User: How does this starting minibinder sit on its target, a dual specificity protein phosphatase from Synechococcales?

Starting design: MTKKERVKLIRELLEKGELRRASKELIFLVAAEGEEVLNESDKKSDEGIDLLQNGNDEEFIELVMEFLKKFFPKYL

Target: MAVEPSTTQSIQRFRINWVLINDLAIGPAPRAERHIQRLKAAGIHGVLSLCSLEEAKPPQGFTDQFQCQRILLPDHRSPEVLTLHQLKSSLIALSELRQQGPVFVHCVAAVERSPLICMAWLVQQQQLNPSEALDYLMQVHPGSNPLPRQLALLKQLNETQNQ

Model: Every structure and binding outcome here is a computed prediction, not a measurement. The binder docks through its second and third helices. On helix 2, I27, F28, V30 and A31 cover a hydrophobic patch around the target's L134, P148 and L151. Binder K24 forms a salt bridge with target D135, and binder R20 hydrogen-bonds to the backbone of target P142. On helix 3, E35, L38, N39 and D42 gather around the target's R149, while D46 and I49 meet its H76.

User: Any binding benefit from S41Y?

Model: Yes, a large predicted benefit. The serine on helix 3 only grazes target P148. Tyrosine rests against that proline and hydrogen-bonds to target N145, so its longer reach probably pays off through both ring and hydroxyl. This candidate becomes the incumbent, the design on which further changes are made.

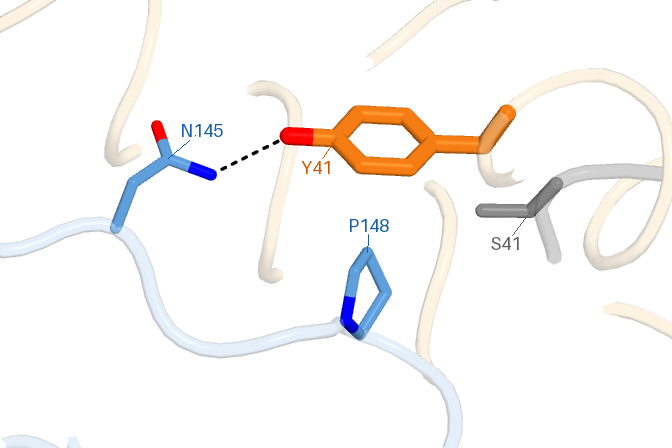
S41Y beside target N145 and P148, with the old side chain gray, the new one orange and target residues blue. Each close-up shows one of several predicted models, with close polar atoms joined by dashes; the text goes by what most predictions agree on, which may be fewer bonds.

User: Does I27H improve complementarity at the interface?

Model: No, predicted binding worsens sharply. Isoleucine nestles against target N145, P148 and L151. A polar ring may suit this largely hydrophobic spot poorly, but the candidate cannot be placed reliably, so its contacts are unknown. I27 stays.

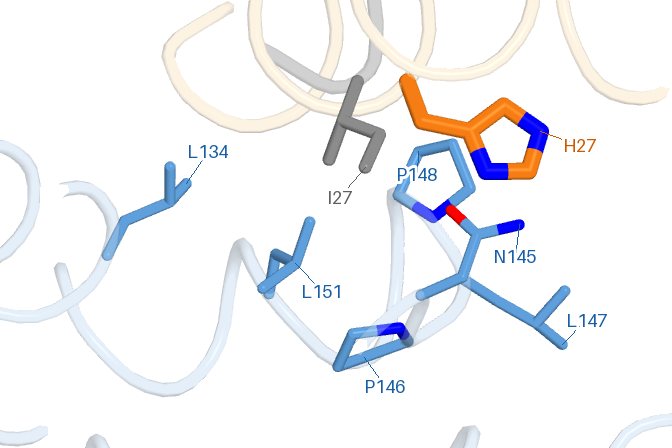
I27H among target L134, N145, P148 and L151.

User: What is your verdict on G34D: a help, a hindrance or neither?

Model: Neither, as modelled. Position 34 lies in a binder loop, where neither glycine nor aspartate makes lasting contact with the target. The change is not kept.

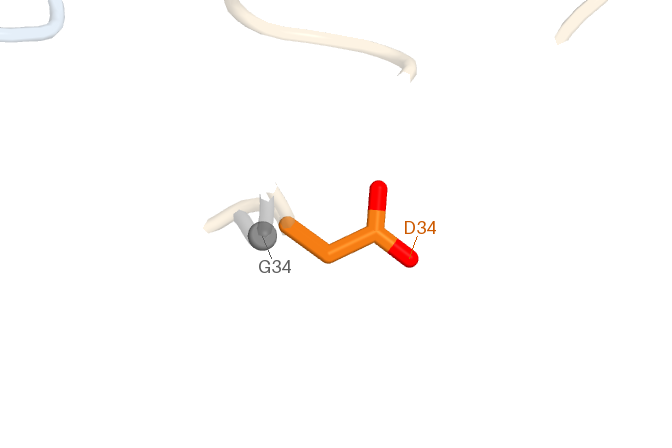
G34D, with no target residue near enough to draw.

User: Is Q53M good or bad news for binding?

Model: Neither; predicted binding is about the same. Glutamine on helix 3 brushes target G143, while methionine lies against both P142 and G143. That extra contact seems to be worth little, and the incumbent stands.

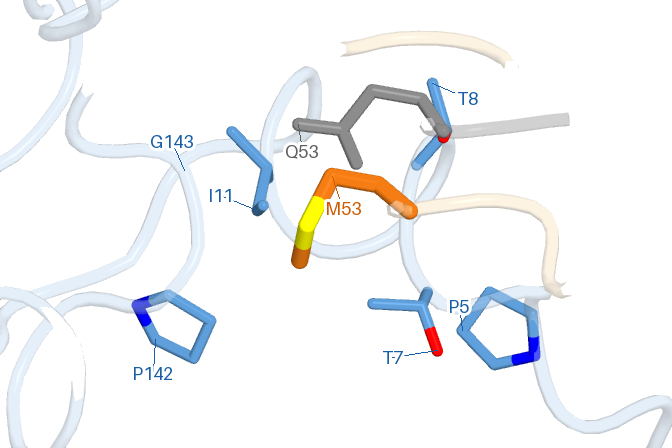
Q53M with target P142, G143 and nearby residues including P5 and I11.

User: How does D50I change affinity for the target?

Model: It is expected to leave it about unchanged. The aspartate on helix 3 scarcely reaches target S6, and isoleucine finds no consistent partner, so little appears to be at stake. D50 remains.

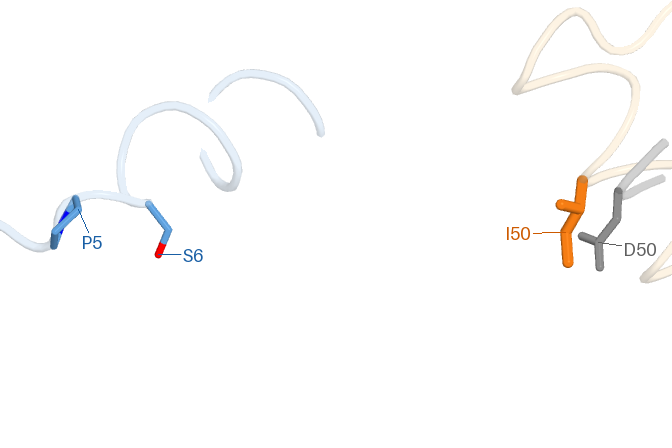
D50I near target P5 and S6.

User: Tell me whether the I27S variant gains or loses affinity.

Model: It loses a great deal of predicted affinity. Serine only skims target N145, P146, P148 and L151. Binder A31 also loses contact with target L151, and binder Y41 loses its hydrogen bond to target N145. This suggests that isoleucine, which is retained, both fills the site and steadies its neighbours.

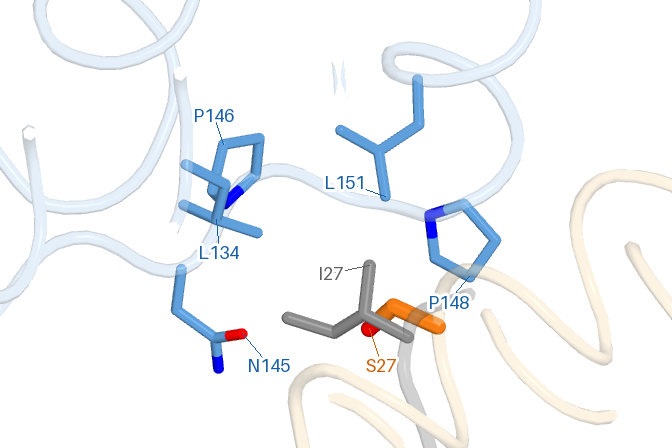
I27S with target N145, P146, P148 and L151.

User: Any binding benefit from A31M?

Model: None; it is a predicted liability. Methionine touches the same target residues as alanine, P148 and L151, while binder D46 ends up near the like charge of target E112. The extra bulk on helix 2 may shift how the binder sits. Alanine stays.

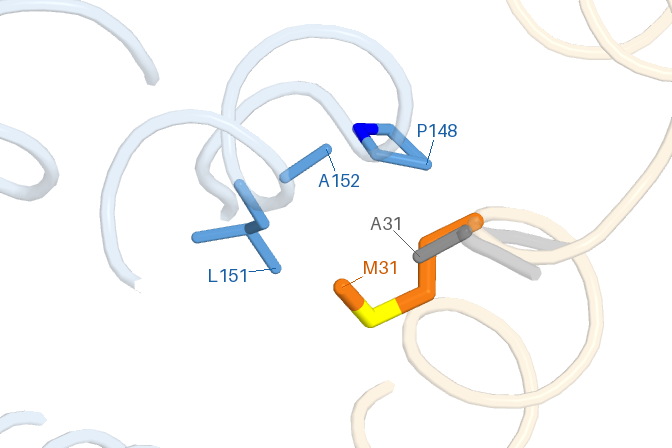
A31M next to target P148, L151 and A152.

User: Does R20W improve the fit with the target?

Model: No, computed binding worsens. Arginine's hydrogen bond to the backbone of target P142 gives way to tryptophan's contacts with target M138 and G143. These apparently fail to repay the lost bond, so the incumbent holds.

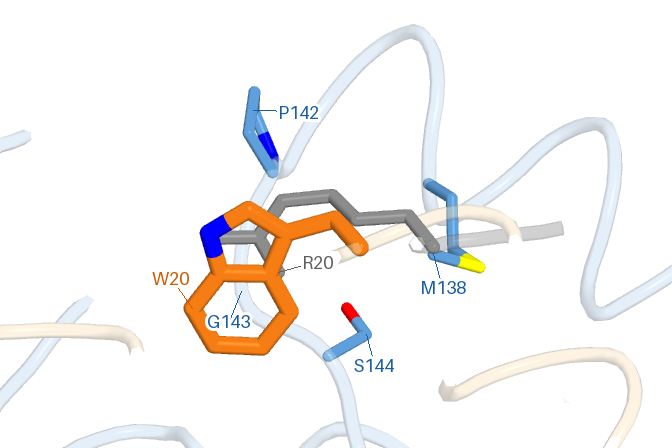
R20W with target M138, P142 and G143.

User: Is L63F a help, a hindrance or neither?

Model: A help to predicted binding. Neither leucine nor phenylalanine at this helix 4 position keeps any contact with the target, so the contacts do not explain the gain. An effect on the binder's own packing is only a guess. The incumbent now carries S41Y and L63F.

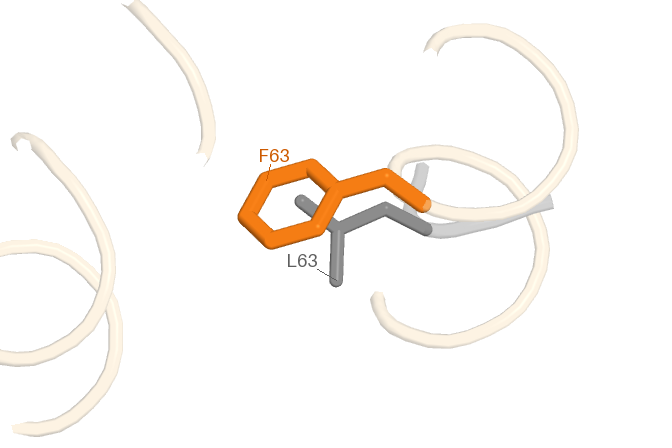
L63F, with no target residue within drawing distance.

User: Is I27F good or bad news for binding?

Model: Bad news, by prediction. Phenylalanine keeps target P148 and L151 and trades N145 for L134, P146 and L147, while binder D42 also reaches target L147. However, binder S23 loses its hydrogen bond to target N145, and binder F28 and D46 no longer rest against target P130 and H76, respectively. The ring seems to fit at its neighbours' expense, and it is not kept.

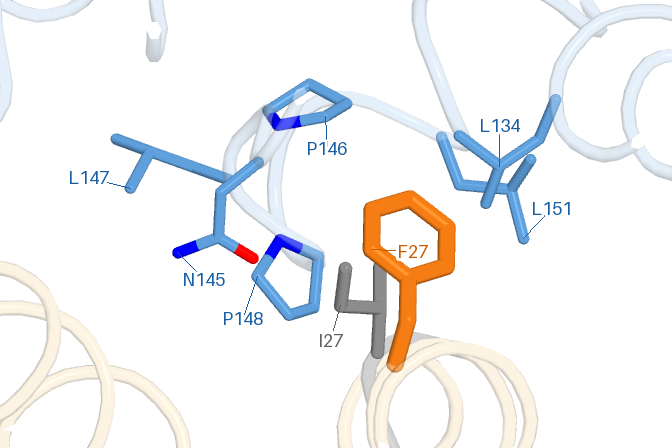
I27F amid target L134, N145, P146, L147, P148 and L151.

User: How does R20W change affinity now that L63F is present?

Model: It lowers predicted affinity again. Tryptophan makes the same trade, giving up the backbone bond to target P142 for contact with M138 and G143. A new salt bridge between binder D46 and target R77 does not rescue it, so R20 stays.

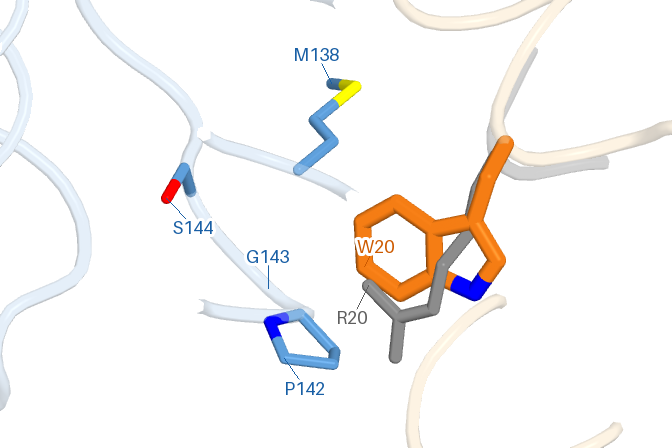
R20W alongside target M138, P142, G143 and S144.

User: Tell me whether I49P gains or loses affinity.

Model: It loses heavily in the prediction. Both residues touch target V111 and N145, so the contacts offer no explanation. Proline lacks the backbone hydrogen that a helix uses for bonding and probably distorts helix 3. The incumbent keeps isoleucine.

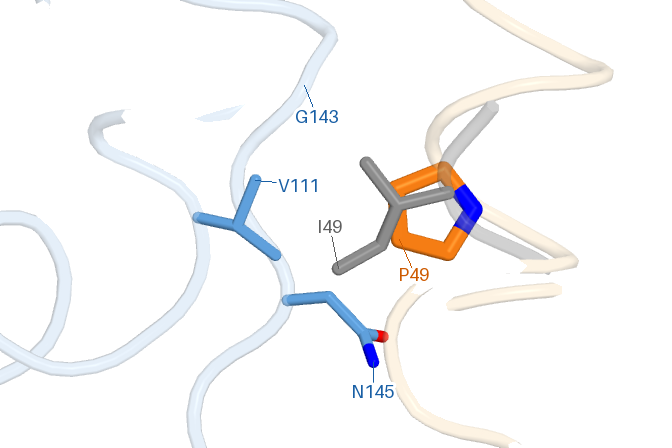
I49P with target V111, G143 and N145, the old binder overlaid on the new pose.

User: Any binding benefit from I27M?

Model: None; it is modelled as a liability. Methionine keeps target N145 but lets go of P148 and L151. As with serine, binder A31 parts from target L151 and binder Y41 loses its bond to target N145. New contacts from binder Y41 to target L147 and binder S45 to target H76 do not compensate. Taken together, the substitutions suggest that isoleucine's branched shape matters as well as its hydrophobicity, and it stays.

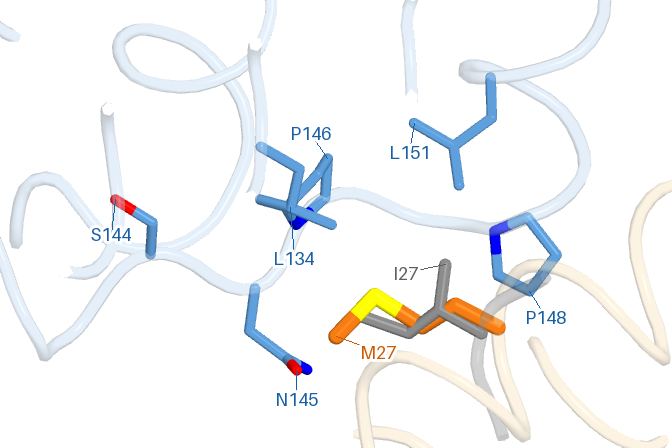
I27M near target L134, N145, P148 and L151.

User: Does F28M improve complementarity?

Model: No, predicted binding is essentially unchanged. Phenylalanine on helix 2 spans target P130, S131, L134 and L151, whereas methionine holds only S131. Binder K24 picks up target S131, and binder I27 exchanges target L151 for L134, which may offset the loss. The incumbent retains F28.

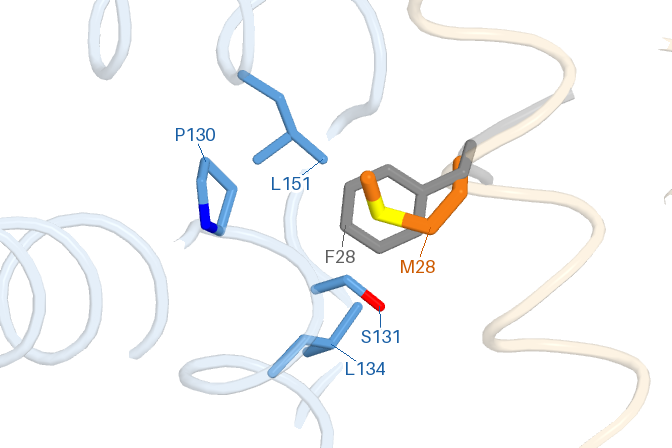
F28M with target P130, S131, L134 and L151.

User: What is the verdict on D46A: help, hindrance or neither?

Model: A hindrance to computed binding. Alanine still touches target H76 but cannot form aspartate's hydrogen bond to it. That bond is the likely reason this helix 3 position prefers aspartate, which remains.

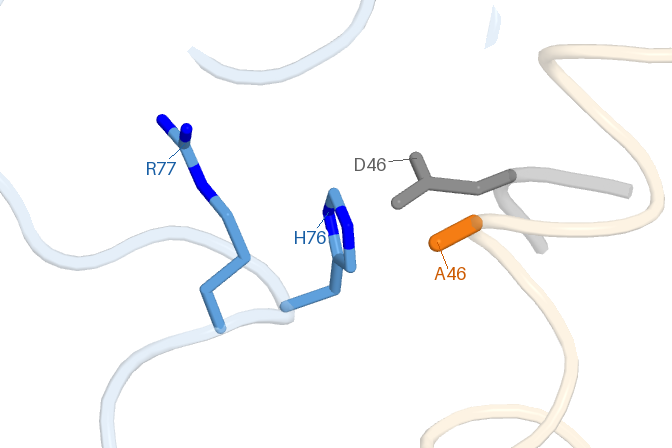
D46A beside target H76 and R77.

User: Is A31F good or bad news for binding?

Model: Very bad news, as predicted. The ring meets target P148 and L151 just as alanine does, gaining no new partner. With methionine also faring worse, the likeliest reading is that there is room here only for a small side chain. The incumbent is unchanged.

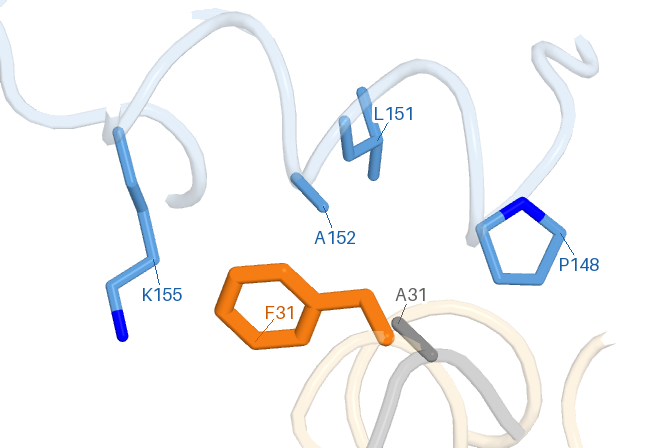
A31F with target P148, L151, A152 and K155.

User: How does S45F change affinity for the target?

Model: It is predicted to raise it greatly. Serine on helix 3 makes only glancing contact with target H76. Phenylalanine settles among the target's loop residues H76, V111, E112, N145 and L147, and binder D46 gains a salt bridge with target R77. The ring probably fills a hollow that serine leaves open. This candidate becomes the incumbent.

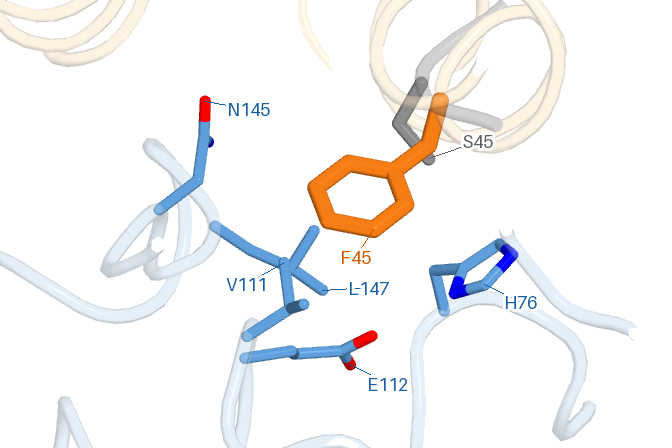
S45F among target H76, V111, E112, N145 and L147.

User: Which design is best overall?

Model: The one carrying S41Y, S45F and L63F. Its predicted binding is far better than that of the starting design, and its interface is modelled with confidence.

Final design: MTKKERVKLIRELLEKGELRRASKELIFLVAAEGEEVLNEYDKKFDEGIDLLQNGNDEEFIEFVMEFLKKFFPKYL

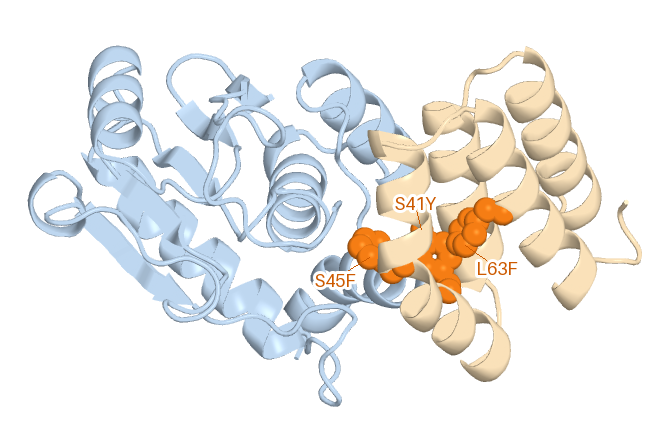
The whole final complex, with the target pale blue, the binder pale orange and the side chains from S41Y, S45F and L63F as orange spheres.

User: What does this target want from a binder?

Model: The predictions favor aromatic side chains where helix 3 otherwise falls short of the target's loops: tyrosine at binder position 41, against target N145 and P148, and phenylalanine at 45, among target H76, V111 and L147. Phenylalanine at binder position 63 also helps, for unclear reasons. On helix 2 they favor an exact fit against target P148 and L151, with isoleucine at 27 and a small alanine at 31, while 28 tolerates methionine.

They also favor keeping the hydrogen bonds from binder R20 to the target's P142 backbone and from binder D46 to target H76. The salt bridges from binder K24 to target D135, and from binder E35 and D42 to target R149, persist in the final model, though no candidate tests them.

The changes tried at binder positions 34, 50 and 53 offer no predicted gain. The things to avoid are bulk at 31, proline at 49, replacing the isoleucine at 27, and giving up a hydrogen bond at 20 or 46 for nonpolar contact alone.